Researcher: A tyrosine on one of the target's helices sits amid a patch of hydrophobic side chains, with charged residues around the rim. The target is Cmr5, a bacterial protein of the type III-B CRISPR system, and the binder is a 71-residue minibinder.

Target sequence: MTNLDFLSMKTGQAMVEGKGPVKDKENVATKGLGVLLENGPYGLMLYLQTAKSDIAKHYLKELVGLCGEKHVAIYLGKPAPSGQNLKEIAAWLRELAQELERYLFVKGLWEQSLTYARYHAKALDDGGASGASKAQEEGE

Starting binder sequence: SRREERRIRREARRVLREVRREARENGGASPRDVYFELFVRAIKRAKGDEERARFIARIFRVAFRLLLAEQ

In silico complex, binder last:
Amino acid sequence: MTNLDFLSMKTGQAMVEGKGPVKDKENVATKGLGVLLENGPYGLMLYLQTAKSDIAKHYLKELVGLCGEKHVAIYLGKPAPSGQNLKEIAAWLRELAQELERYLFVKGLWEQSLTYARYHAKALDDGGASGASKAQEEGE
Amino acid sequence: SRREERRIRREARRVLREVRREARENGGASPRDVYFELFVRAIKRAKGDEERARFIARIFRVAFRLLLAEQ
């Protein structure tokens, strides 16, 4: 299924499944949303890359990876960078920004993904020890 | 070209009408999710024709611009 809500939900989940404290995952998602809304995808990319946080770097990797989904890449008309090279990601974003629709489409996807990441992190934090990152609720 | 641009805008308006109709019929489904579902269907109908896929993507991006302008 290539539903955008589903893709954004999975990306948000993948963000919080990385290493690091749940509280920091929530904080990076919240601050990232603010930067995204105020400064757009390019501003968010800079924020995530310059944060002294493996969480922030992981978030950037997942957000760029979302844009590599087959139909998203066809829609954008360009392949997403596969690595975490800042210069490559910046060039990609600048090229997308030459057509505002592409840039705003990415903004919307990233906004939704960070929103899901914040919700997942809040759920893990509110559950306390359910910070068990997987499968702990099996109810064996 | 101007002819191609006019054709693309006409098709984009048809996409927008279809998005609105389907969003209403699906109990208020997100217009953006409906929009992209229609895009995926159209790409699948292109059956790997890259030039047709690029053309479809242009139509849908123009539809997105029109949707944003109405908000």

How do they meet?

Modeller: The structures and binding changes here all come from calculations on predicted complexes, not from measurements. That tyrosine is the target's Tyr75, and the binder's second and third helices both lie against it. The second also reaches the target's Leu4 and His71, and the third reaches Glu101 and Leu104. Each variant is compared with the baseline, the best design so far.

Researcher: What does Ala57→Ile do in the binder's third helix?

Modeller: It scores below the baseline. Ala57 rests on the target's Tyr75, whereas isoleucine meets Ile74. The binder's Arg61 gains a backbone hydrogen bond to Leu76, but its Phe36 loses Tyr75 and its Ile43 loses His71. The bulkier side chain probably disturbs a close fit.

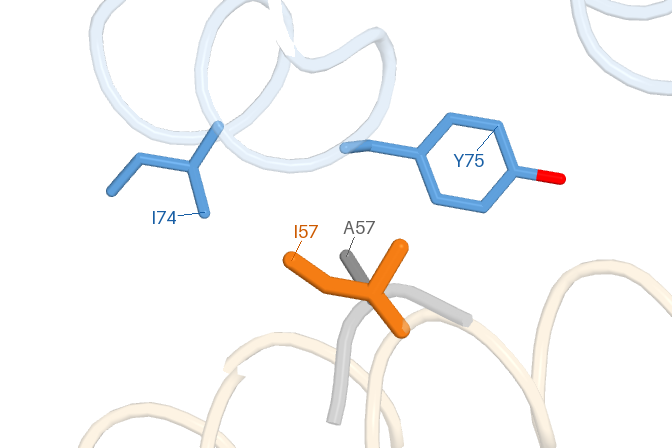
Ala57→Ile beside the target's Ile74 and Tyr75, with the old side chain gray, the new one orange and target residues blue. These views use one predicted model apiece and draw its polar contacts as dashes; only those that persist from model to model count as bonds in the text.

Researcher: And Arg61→Gln with Arg65→His, along the same helix?

Modeller: Computed binding drops sharply, and no reliable complex emerges. Arg61 normally hydrogen-bonds to the backbone of the target's Tyr75 and forms a salt bridge with Glu99, while Arg65 pairs with Glu101. Removing both positive charges beside these glutamates is a plausible cause, though the swaps cannot be separated.

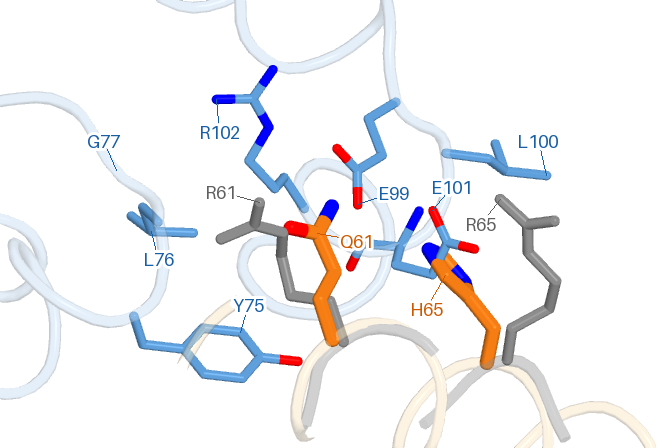
Arg61→Gln and Arg65→His laid onto the earlier pose, near the target's Tyr75, Glu99, Glu101 and Arg102.

Researcher: What about Asp33→Gln in the second helix, together with Arg65→Ile?

Modeller: The calculation disfavors the pair. Gln33 removes a like-charge encounter with the target's Asp5 and adds hydrogen bonds to Asn3 and the Leu4 backbone. Ile65 still touches Glu101 but cannot form a salt bridge, a loss that may outweigh those gains.

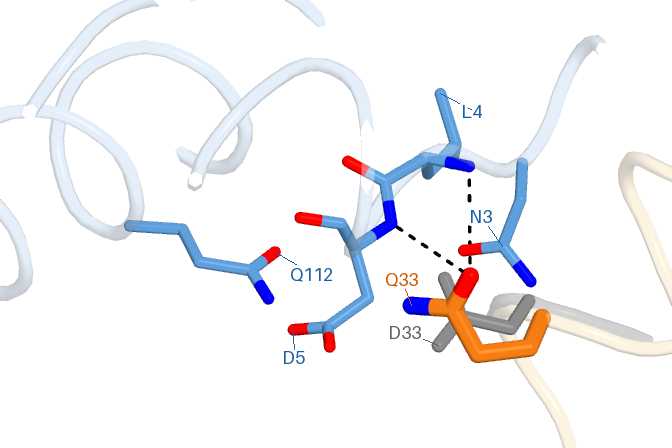
Asp33→Gln near the target's Asn3, Leu4, Asp5 and Gln112.

Researcher: How does Phe36→Asn fare with Ala53→Ile, one in each helix?

Modeller: It is far less likely to bind, by the model, which cannot place it with confidence. Phe36 nestles among the target's Leu4, His71, Val72, Tyr75 and Phe105, while Ala53 only grazes Ile74. A small polar asparagine would fill that hydrophobic hollow poorly, although the added bulk at 53 could contribute.

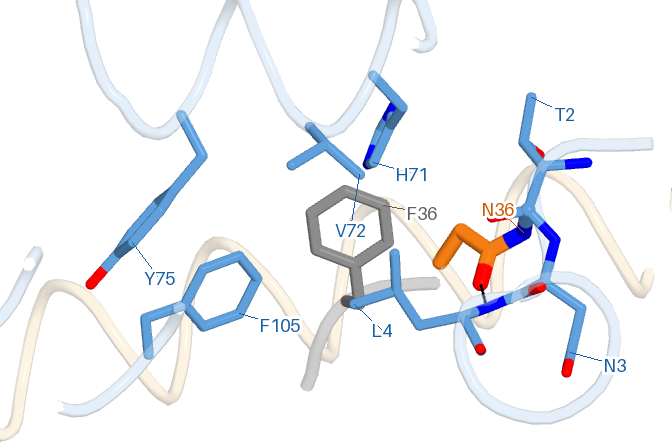
Phe36→Asn among the target's Leu4, His71, Val72, Tyr75 and Phe105.

Researcher: What happens with Lys44→Asp, further along the second helix?

Modeller: Computed binding goes up, and this becomes the baseline. The lysine has no consistent partner, but aspartate hydrogen-bonds to the target's His71. A short carboxylate is a good acceptor for a histidine NH, which likely explains the gain.

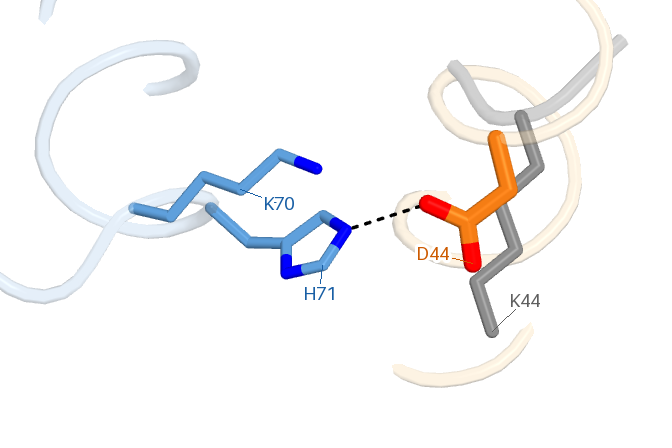
Lys44→Asp beside the target's Lys70 and His71.

Researcher: And Leu68→Ile, near the binder's C-terminus?

Modeller: It scores about level with the baseline, so leucine stays. Leu68 lies against the target's Leu104, and isoleucine only brushes it. This edge position seems to tolerate a change of hydrophobic shape.

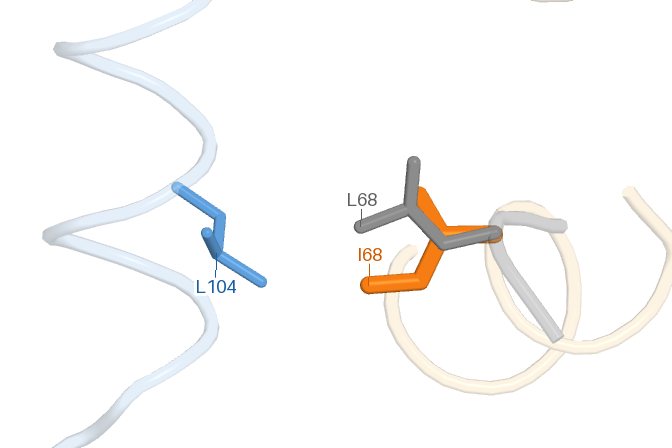
Leu68→Ile next to the target's Leu104.

Researcher: What of the second-helix neighbors, Tyr35→Ile and Phe36→Leu?

Modeller: Together they are computed to be strongly unfavorable, with no dependable binding pose. Tyr35 stacks against the target's Tyr75 and hydrogen-bonds to it, and Phe36 fills the hollow alongside. Both replacements are hydrophobic, so that property alone seems insufficient. Leucine may be too small for the hollow, but both rings leave at once.

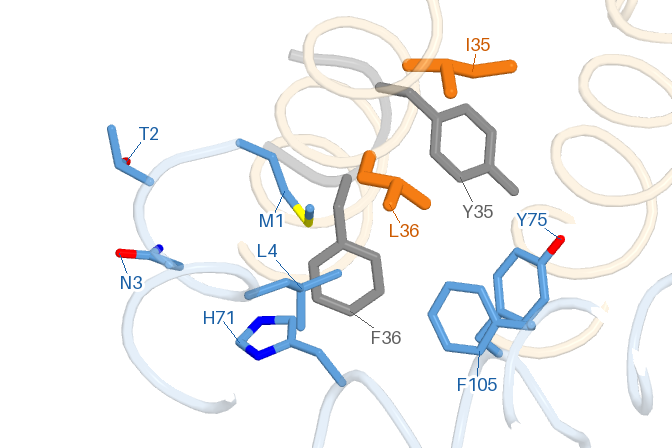
Phe36→Leu and Tyr35→Ile near the target's Leu4, His71, Tyr75 and Phe105.

Researcher: How about Val40→Ala in the second helix and Phe60→Ile in the third?

Modeller: That variant scores far below the baseline, and its placement is uncertain. Val40 covers the target's Thr2 and His71, which alanine would struggle to reach. Phe60 makes only light contact with Tyr75 in this baseline, but might also brace the binder's helices. Either loss could be responsible.

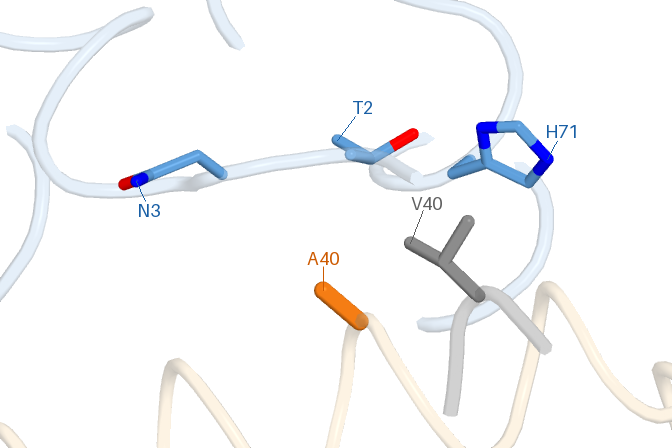
Val40→Ala near the target's Thr2, Asn3 and His71.

Researcher: And Arg32→Ser with Arg61→Asp, again one in each helix?

Modeller: The calculation heavily disfavors them and settles on no trustworthy arrangement. Arg32 lies along the target's Leu4 and hydrogen-bonds to Gln112, probably beyond a serine's reach. Aspartate at 61 would give up arginine's long reach toward the Tyr75 backbone and bring negative charge near Glu99 and Glu101. Both changes could hurt.

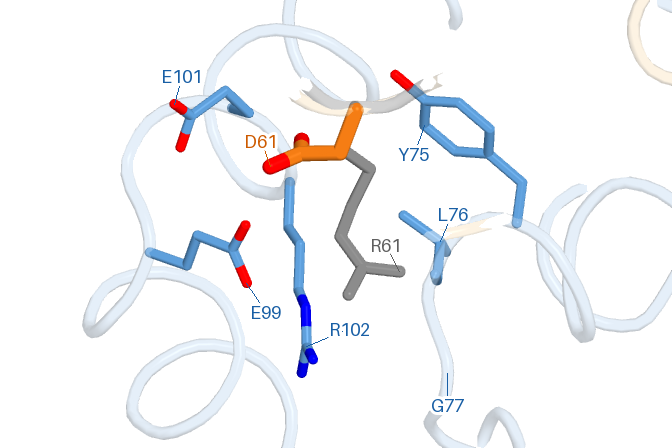
Arg61→Asp laid onto the earlier pose, near the target's Tyr75, Glu99, Glu101 and Arg102.

Researcher: What does Phe39→Glu do, in the middle of the second helix?

Modeller: Computed binding falls steeply, leaving no credible pose. Phe39 sits against the target's His71, Ile74 and Tyr75. Burying a carboxylate there would strip away its water with little compensation, so this position appears to need a nonpolar side chain.

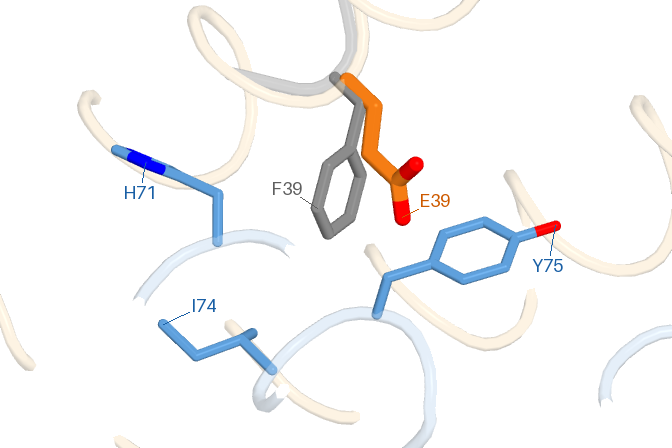
Phe39→Glu laid onto the earlier pose, beside the target's His71, Ile74 and Tyr75.

Researcher: What if Asp44→Thr is combined with Ala57→Ile?

Modeller: The combination is less likely to bind, by the model. Threonine loses the hydrogen bond to the target's His71, and Ile57 again shifts from Tyr75 to Ile74. The binder's Phe39 and Ile43 also come away from His71. Since Ile57 is unfavorable alone, the threonine's share is unclear.

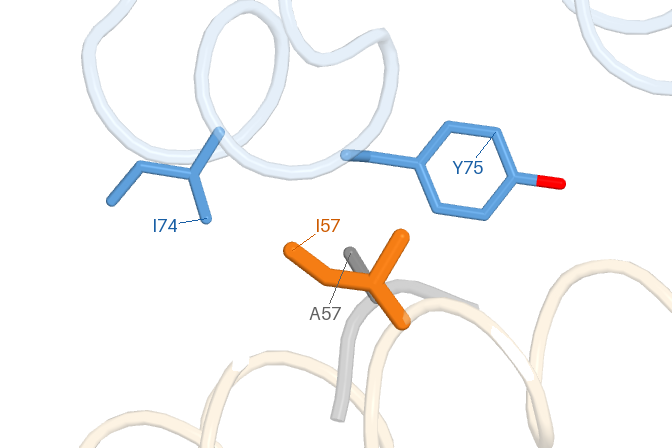
Ala57→Ile beside the target's Ile74 and Tyr75.

Researcher: And Tyr35→Leu with Ile43→Val, both in the second helix?

Modeller: The pair is favored by the calculation, and both swaps join the baseline. Leu35 gives up the hydrogen bond to the target's Tyr75 and hardly meets it, while Val43 keeps His71 and Ile74. Elsewhere, the binder's Ala57 gains Ile74 and Arg61 gains Glu101, though Phe36 loses Tyr75. Smaller side chains may let the helices settle differently, but the contacts give no clear explanation. The ring at 35 is evidently dispensable here, which points more suspicion at Phe36→Leu in the earlier pairing.

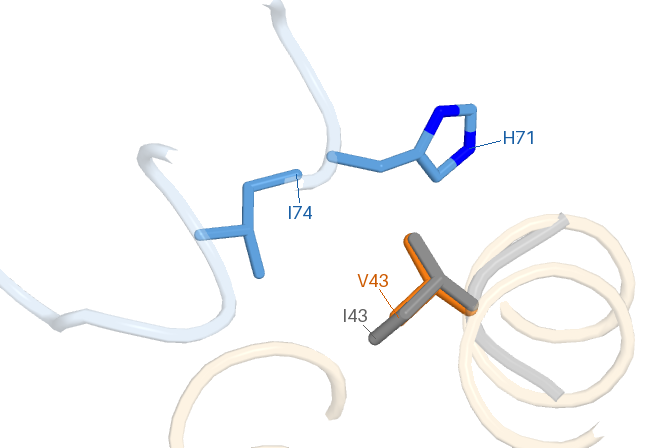
Ile43→Val against the target's His71 and Ile74.

Researcher: How does Asp33→Phe do alongside Arg61→His?

Modeller: Computed binding goes down. Phe33 adds contact with the target's Leu4, Asp5 and Gln112. His61 keeps the Tyr75 backbone hydrogen bond and adds one to Arg102, but loses the Glu99 salt bridge. The binder's Arg32 also loses its bond to Gln112, and Ala57 lifts off Ile74 and Tyr75. The new contacts apparently fail to repay those losses.

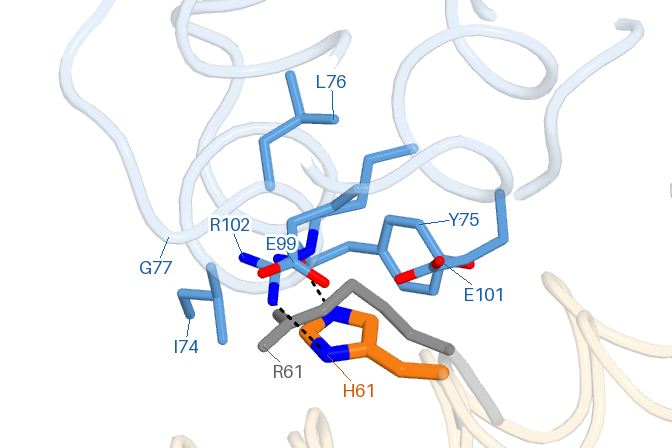
Arg61→His near the target's Tyr75, Glu99, Glu101 and Arg102.

Researcher: What about Arg65→Ser and Leu68→Glu, toward the end of the third helix?

Modeller: They are computed to be unfavorable. Serine scarcely reaches the target's Glu101, so that salt bridge disappears, and Glu68 makes no lasting contact where leucine met Leu104. The binder's Phe36 regains Tyr75, while Ala57 loses Ile74. This end of the helix probably loses both charge pairing and hydrophobic contact.

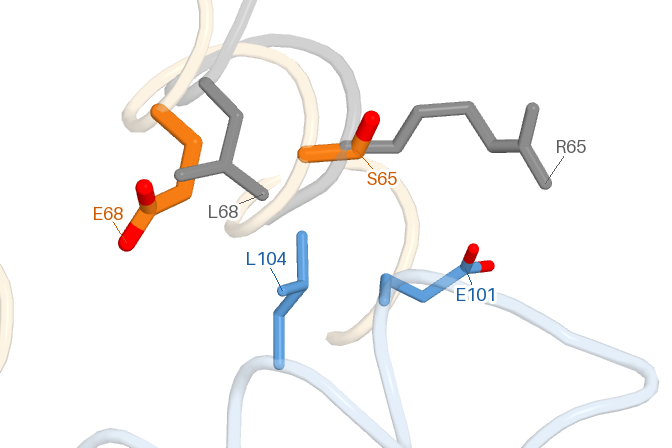
Arg65→Ser and Leu68→Glu near the target's Glu101 and Leu104.

Researcher: And Phe36→Arg with Phe60→Met?

Modeller: This variant scores below the baseline. Arg36 keeps the target's Leu4 and Phe105, forms a salt bridge with Asp5 and hydrogen-bonds to Gln112, but leaves His71 and Val72. The binder's Arg32 loses Leu4 and Gln112, as if displaced, and Met60 touches Tyr75 more lightly than the ring does. The new polar links seem a poor exchange for aromatic packing, though neither swap is isolated.

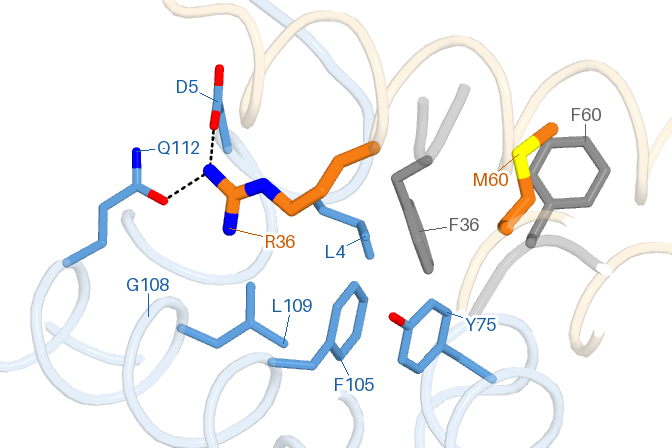
Phe36→Arg and Phe60→Met near the target's Leu4, Asp5, Tyr75, Phe105 and Gln112.

Researcher: What comes of Phe39→Leu in the second helix with Ala53→Asp in the third?

Modeller: The result is more likely to bind, by the model, and both swaps are kept. Leu39 retains the target's Tyr75 but releases His71 and Ile74, while Asp53 now rests on Ile74. The binder's Asp33 and Glu37 gain contact with Thr2, and Phe36 reaches Leu7, although Arg61 loses its Glu99 salt bridge. A smaller hydrophobic residue at 39 may let the helix sit closer to the target's N-terminus, but the credit belongs to the pair.

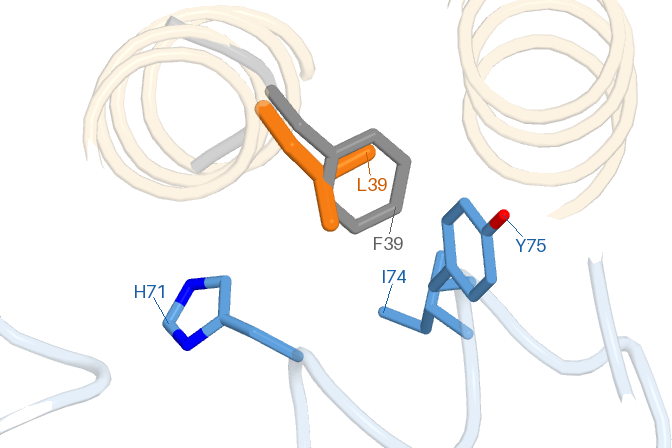
Phe39→Leu beside the target's His71, Ile74 and Tyr75.

Researcher: Which design comes out best overall?

Modeller: That last one, carrying Tyr35→Leu, Phe39→Leu, Ile43→Val, Lys44→Asp and Ala53→Asp. Its predicted binding is far above the starting design's, and its interface is modelled with confidence.

Final binder sequence: SRREERRIRREARRVLREVRREARENGGASPRDVLFELLVRAVDRAKGDEERDRFIARIFRVAFRLLLAEQ

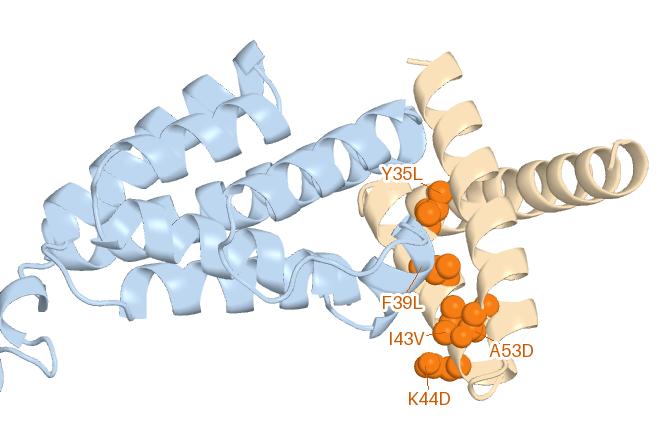
The final complex, with the target pale blue, the binder pale orange and side chains that differ from the start as orange spheres.

Researcher: So what does this target want from a binder?

Modeller: The predictions favor a hydrophobic center with polar partners around it. The binder's Phe36 fills the hollow by the target's Leu4, Val72 and Phe105, while Leu39, a small Ala57, Phe60 and Phe64 surround Tyr75. Valines at 40 and 43 cover His71, and a hydrophobic residue at 68 meets Leu104. Phe64 is never varied, so its role rests on contacts alone.

At the rim, they favor aspartate at 44 to hydrogen-bond with the target's His71, and arginines at 32, 61 and 65 reaching Gln112, the Tyr75 backbone and Glu101, respectively. The Glu99 salt bridge appears optional. The calculations argue against a carboxylate at 39 or isoleucine at 57. They also disfavor every variant replacing Phe36, Phe60 or those arginines, though always with a second swap present.